Q: A tyrosine on one of the target's helices has several binder side chains gathered around it. What is the rest of the site like? The target is an HTH cro/C1-type domain-containing protein from Actinomycetes.

Target: MNHSQWKTRRTRRLLGETVEESPAYVEAGYALALGQAVYDRRTALGLSQTELARRAGMTQPQISTIEGGDSVPTLALLTRLAGALDASLSIRLDDGDAAFVFTPHHRPQPDETSTGGHSSAA

Starting minibinder: SSLEELKDEAFEIAQMIVRSDDLSEAIREWLKGEGDRQKAAGATVLEVDIEDLKEFVEEYRRRKNQ

Predicted complex (target, then binder):
């Protein structure tokens, strides 16, 4: 076993081919990252799963499956999902994680009447 | 070395969402170019816009159809 191959192999040694290369294991990591990003963005917009599904041309069970981290949708569905969430979608990779990041087309910043921590509940 | 593993991971994700064996090499080369450009600009995080990937796939298929 080559020791230098073990030190940064999150893809090959921890998440990738040499530790566990089952398709389910690899997909689970990416699906969880996407599910969290979708949930966070949907709830930031105040949308129900049913309303998001309607916007994206999908079904509510499909949204629930994605948010639960049970699958990674195809490119076509991801593009529609990003549009329905009023955002662009990117894959961000750093030394520890794959992440799916929704960047709002219009940053959902509260105006001066809903700033920060004193009127966000409205 | 860690950038190279990030490129491999980006390819795995792209392959899952494009789901096309005939595009695999083209996607790998495109992602390498994206990673190299971002690294040269000082990035320590690789970031790939899904719309840019979609445009690359459409352009690649258009070119092959000539």
């Amino acid at each position: 076993m080559n020791h230098s191959q073990w030190k940064t192999r999150r893809t090959r040694r921890l998440l990738g081919e040499t530790v566990e290369e089952s398709p389910a294991y690899v997909e689970a990591g990416y699906a969880l990252a996407l599910g969290q990003a979708v949930y966070d963005r949907r709830t930031a917009l105040g949308l129900s799963q049913t309303e998001l599904a309607r916007r994206a041309g999908m079904t509510q069970p499909q949204i629930s499956t994605i948010e639960g981290g049970d699958s990674v949708p195809t490119l076509a569905l991801l593009t529609r999902l990003a549009g329905a969430l009023d955002a662009s979608l990117s894959i961000r990779l750093d030394d520890g994680d794959a992440a799916f990041v929704f960047t709002p087309h219009h940053r959902p910043q509260p105006d001066e009447t809903s700033t920060g921590g004193h009127s966000s509940a409205a | 070395s860690s950038l190279e593993e990030l490129k491999d991971e980006a390819f795995e994700i792209a392959q899952m969402i494009v789901r096309s064996d005939d595009l695999s090499e083209a996607i790998r080369e495109w992602l390498k170019g994206e990673g190299d450009r971002q690294k040269a600009a000082g990035a320590t995080v690789l970031e790939v816009d899904i719309e840019d990937l979609k445009e690359f796939v459409e352009e690649y298929r258009r070119r092959k159809n000539q």

A: That tyrosine is Y30, and the binder's first helix lies against it. A binder strand pairs with the target strand running through L89, I91 and L93, while the binder's third helix meets target L75 and T79. All structures and binding effects here come from computation, and none is measured in a laboratory. Each step mutates the template, meaning the best design so far.

Q: The first step is E47S/L53K. On the binder's strand, E47 hydrogen-bonds to target S90 and forms a salt bridge with R92, while L53, in the third helix, touches target L75. What happens?

A: The variant is predicted to bind far worse, and it has no reliable placement on the target. Losing the salt bridge and putting a charge against a leucine could both hurt, but their effects can't be separated.

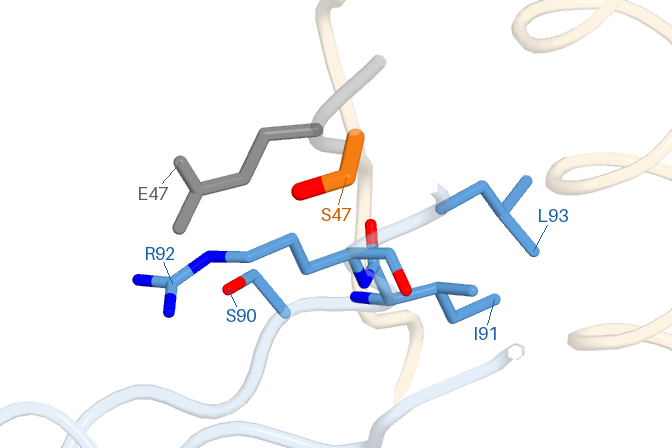
E47S laid onto the template's pose, with the old side chain gray, the new one orange, and target S90, I91, R92 and L93 blue. Throughout, dashed lines are the polar contacts of just the one model drawn; the text goes by what most predictions agree on, which may be fewer bonds.

Q: What about I50S? This third-helix isoleucine rests on target L89 and I91 and shares a backbone hydrogen bond with L89.

A: It is inferior by the score. Serine keeps that bond and adds another to L89's backbone, but no longer reaches I91. An extra hydrogen bond apparently can't replace the nonpolar bulk.

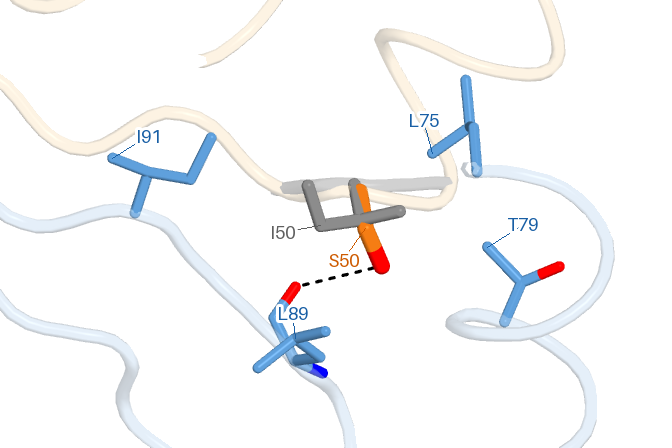
I50S among target L75, T79, L89 and I91.

Q: Binder L46, on the strand, meets target L93 through both backbone and side chain. How does L46E fare?

A: Predicted binding is worse. The backbone bond survives, but the side-chain contact goes, and binder E9 loses its contacts with target R10 and L93. Charged glutamate is probably a poor cover for L93.

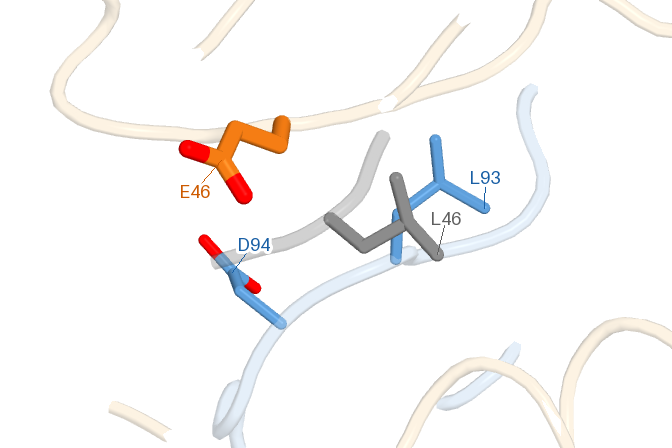
L46E beside target L93 and D94.

Q: In the first helix, L6 lies against target L93 and D94, and A10 just grazes L93. What does L6R/A10Y do?

A: The pair is predicted to bind worse. Neither new residue holds a contact, and the binder shifts, bringing its L23, I27 and R28 onto target L75, Y30 and V26, respectively. Tyrosine may be too large for alanine's space, though it isn't tested alone.

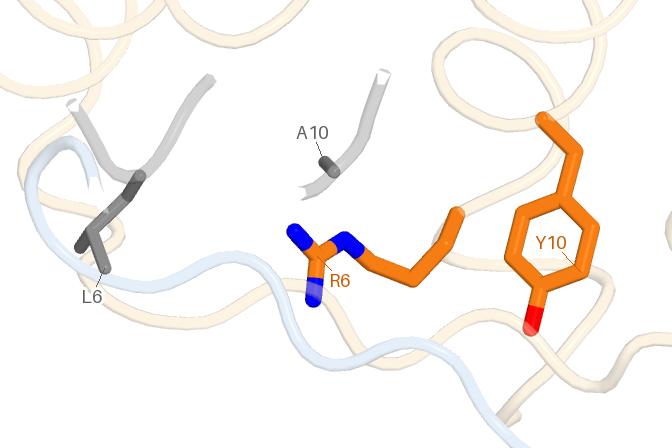
L6R/A10Y, with the old binder laid onto the new pose.

Q: And L6R/D49N? That changes the same leucine along with strand residue D49, which only brushes target S88, L89 and S90.

A: By the score, it is about level with the template, which stays. R6 hydrogen-bonds to the backbone of target D94 and D95 but sits near the positive R10, so gain and repulsion may cancel. N49 remains peripheral.

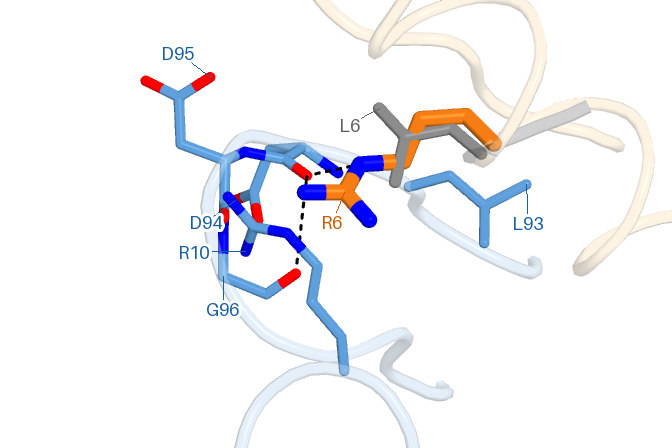
L6R with target R10, L93, D94 and D95.

Q: I50V shortens the side chain that rests on target L89 and I91. Does that matter?

A: Predicted binding hardly changes, and the template keeps isoleucine. Valine preserves both contacts and the backbone bond, suggesting that a smaller branched hydrocarbon is enough.

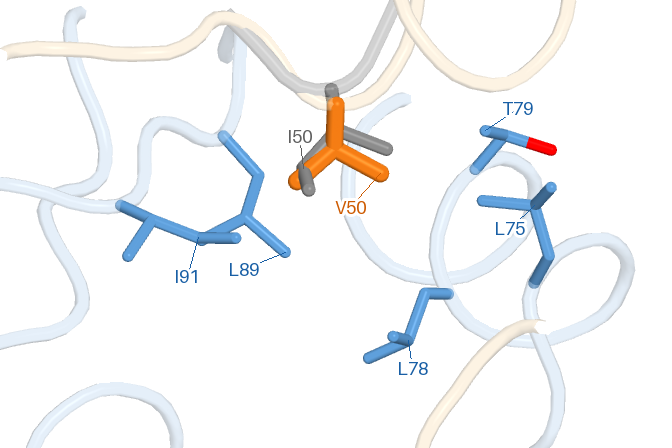
I50V among target L75, L78, T79, L89 and I91.

Q: L6N/M16Y changes the leucine on target L93 and D94, plus a first-helix methionine on target E27 and Y30. What is the result?

A: This variant is inferior by the score. N6 touches L93 and bonds to its backbone, and Y16 keeps methionine's partners. However, the salt bridge from binder E9 to target R10 disappears, as does the backbone bond from binder I17 to target L75. Either mutation might disturb how the helix sits.

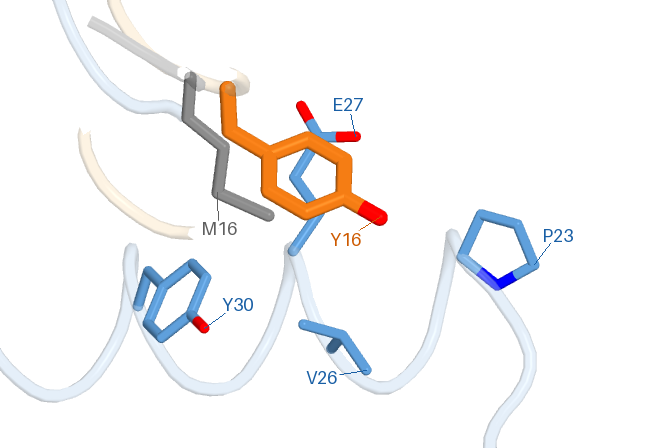
M16Y near target P23, V26, E27 and Y30.

Q: How about I50F/K54V in the third helix? I50 contacts target L89 and I91, and K54 lies on target L75 and T79.

A: Together they are predicted to bind worse. F50 touches L75, L78 and L89 but leaves I91, while V54 keeps only L75. Binder E9 also loses its salt bridge. The ring may fit awkwardly, or valine may be too short.

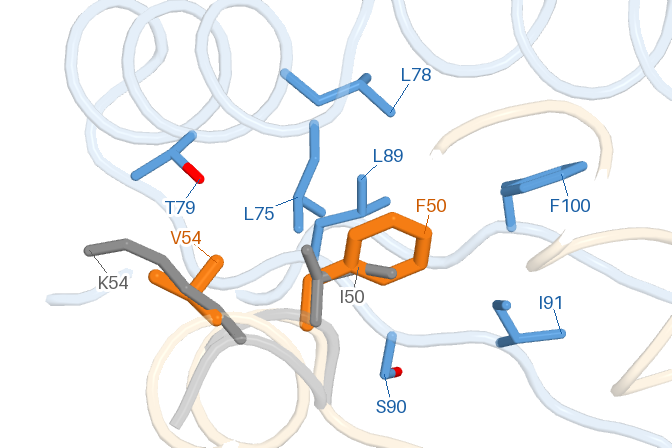
I50F/K54V with target L75, L78, T79, L89 and I91.

Q: Binder R19, in a loop, hydrogen-bonds to the backbone of target V72. What follows from R19M?

A: The design is predicted to bind worse. M19 finds no lasting partner, probably because its side chain cannot donate the hydrogen bond that tethers arginine.

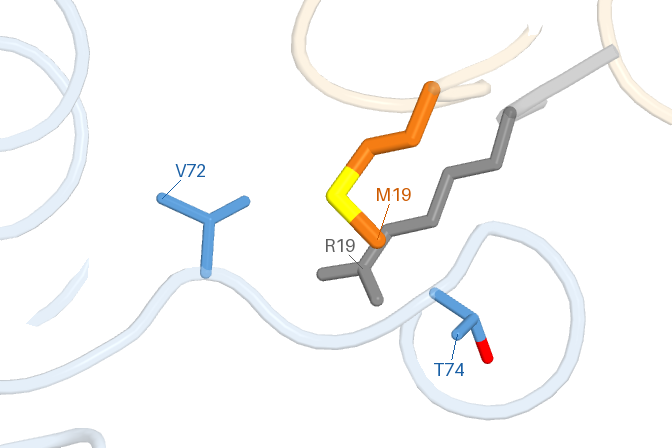
R19M near target V72 and T74.

Q: I17, in the first helix, touches target L75 and L78 and makes a backbone bond with L75. What does I17M do?

A: It is predicted to bind better and becomes the template. M17 keeps those contacts and also reaches target I91 and F100, so the longer, flexible chain seems to fill this hydrophobic patch more fully. Elsewhere, binder R19 gains a salt bridge with target E27, while binder E12 loses its hydrogen bond to Y30.

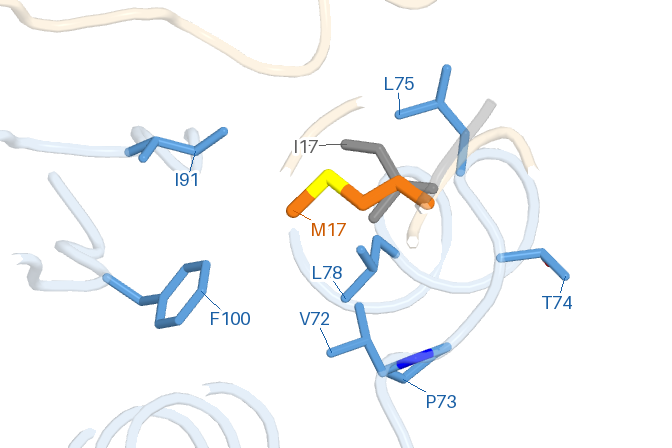
I17M among target L75, L78, I91 and F100.

Q: With M17 in place, L6 still lies on target L93 and D94. What about L6R alone?

A: That is inferior by the score. R6 bonds to D94's backbone and forms a salt bridge with target D95, but it approaches target R10, and binder E9 loses its hold on Y30. Those costs may outweigh the new bonds.

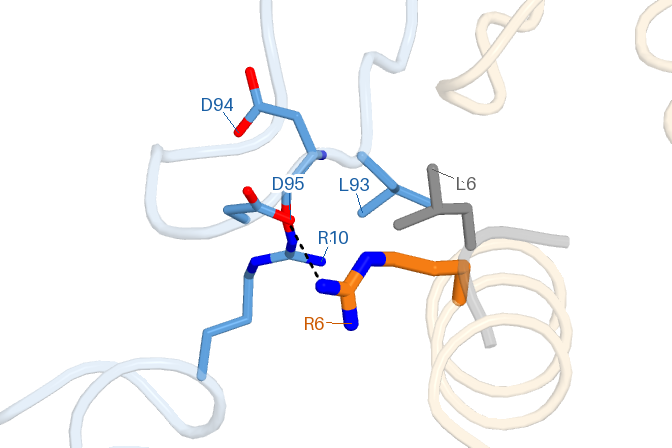
L6R beside target R10, L93, D94 and D95.

Q: In this template, binder K54 touches just target T79. How does K54R compare?

A: It is predicted to bind about equally well and isn't carried forward. Arginine also rests on T79, so the two long, positive side chains seem interchangeable.

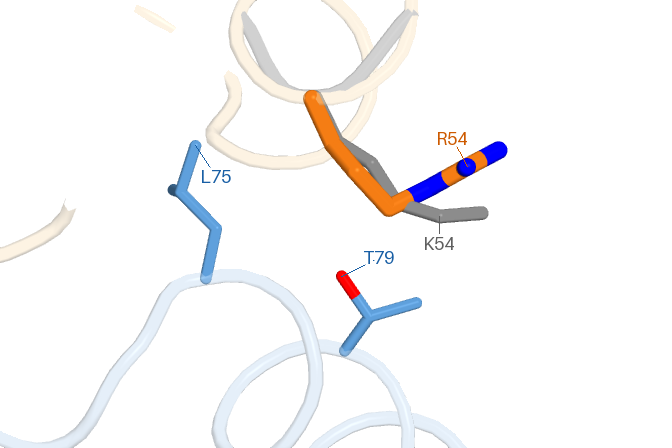
K54R with target L75 and T79.

Q: And R19Q/I50M? R19 bonds to target E27 and V72, and I50 now contacts target L78, T79 and L89.

A: The score rates the pair inferior. Q19 loses the salt bridge and only skims V72. M50 settles against L75, L89 and I91, while binder M17 loses I91. Weaker loop anchoring would fit the R19M result, but the methionines might also compete for space.

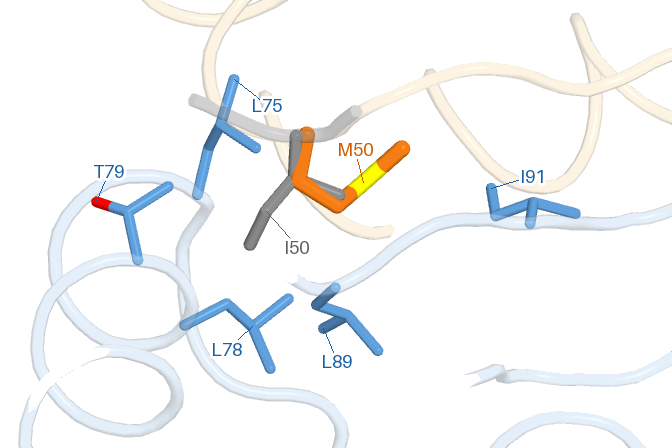
I50M among target L75, L78, T79, L89 and I91.

Q: L46F/E55D alters the strand leucine on target L93 and a third-helix glutamate with no stable target contact. What changes?

A: Little by the score, so the template stands. F46 keeps both the backbone bond and the packing with L93, and D55 stays off the target. Taken with L46E, this suggests that nonpolar character matters more than exact shape at position 46.

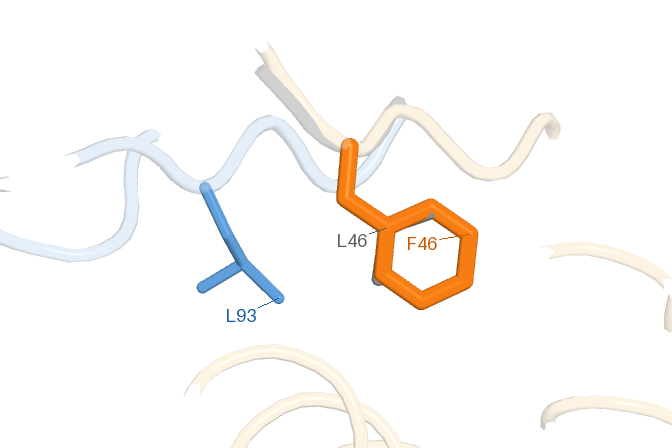
L46F against target L93.

Q: E9, in the first helix, hydrogen-bonds to target Y30 and touches both Y30 and L93. What about E9L?

A: It is predicted to bind worse. Leucine touches both and adds target A98, but cannot make the hydrogen bond. That polar link may be the loss that counts, even though binder E12 now bonds to Y30 instead.

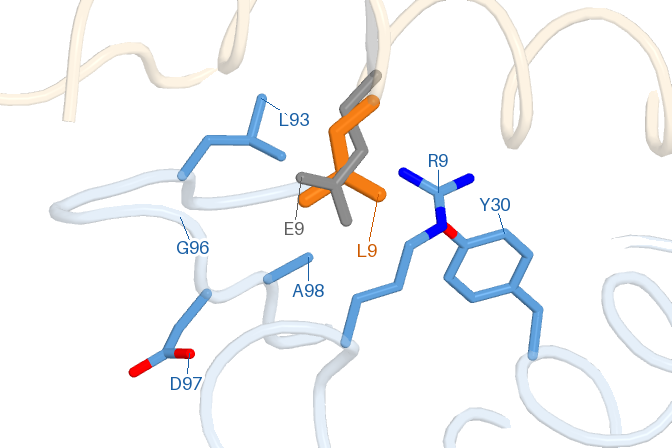
E9L with target Y30, L93 and A98.

Q: L6R/V45S changes the leucine on target L93 and D94, and a loop valine that also touches D94. How does it fare?

A: It is superior by the score and becomes the template. R6 touches L93 and D94 and forms a salt bridge with D95, while S45 stays on D94. Binder M17 loses target F100. Since L6R alone is inferior on the same template, V45S makes the difference in this pairing. R6 no longer sits close to target R10, which may help, though serine's own contact doesn't explain the gain.

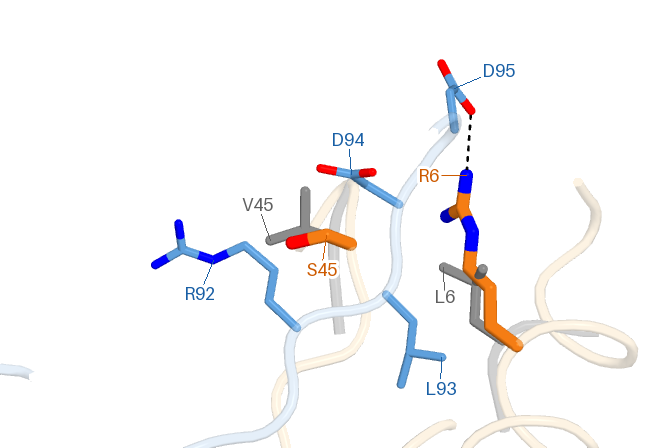
L6R/V45S near target R92, L93, D94 and D95.

Q: Where does that leave the design?

A: The best overall carries L6R/I17M/V45S. It is predicted to bind far better than the start, with a confidently modelled interface.

Final sequence: SSLEERKDEAFEIAQMMVRSDDLSEAIREWLKGEGDRQKAAGATSLEVDIEDLKEFVEEYRRRKNQ

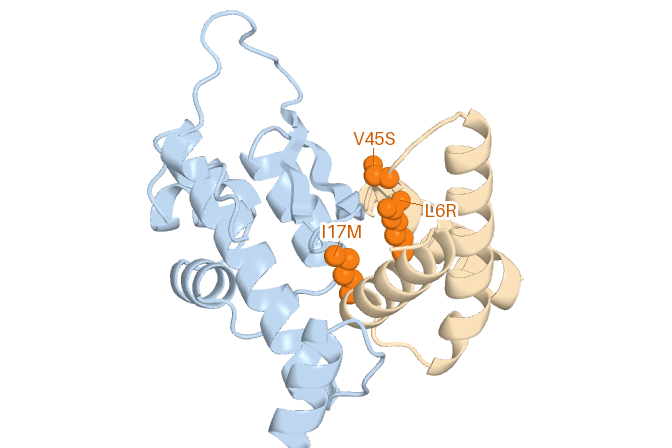
The final complex, with the target pale blue, the binder pale orange, and the side chains changed by L6R/I17M/V45S as orange spheres.

Q: What does this target want from a binder?

A: The predictions favor backbone pairing from binder positions 46, 48 and 50 to target L93, I91 and L89, surrounded by nonpolar side chains: leucine or phenylalanine at 46, isoleucine or valine at 50, and methionine at 17 reaching toward target L78 and I91. Binder I13 and M16 cover target Y30.

They also favor specific polar partners, with glutamate at 9 for Y30 and arginine at 19 for target E27 and V72. Arginine at 6 can pair with target D95, but comes out ahead only alongside serine at 45.

They disfavor serine at 50, glutamate at 46, and nonpolar replacements at 9 or 19. Bulk at 10 and the loss of binder E47 and L53 also look worth avoiding, though that evidence comes only from paired mutations.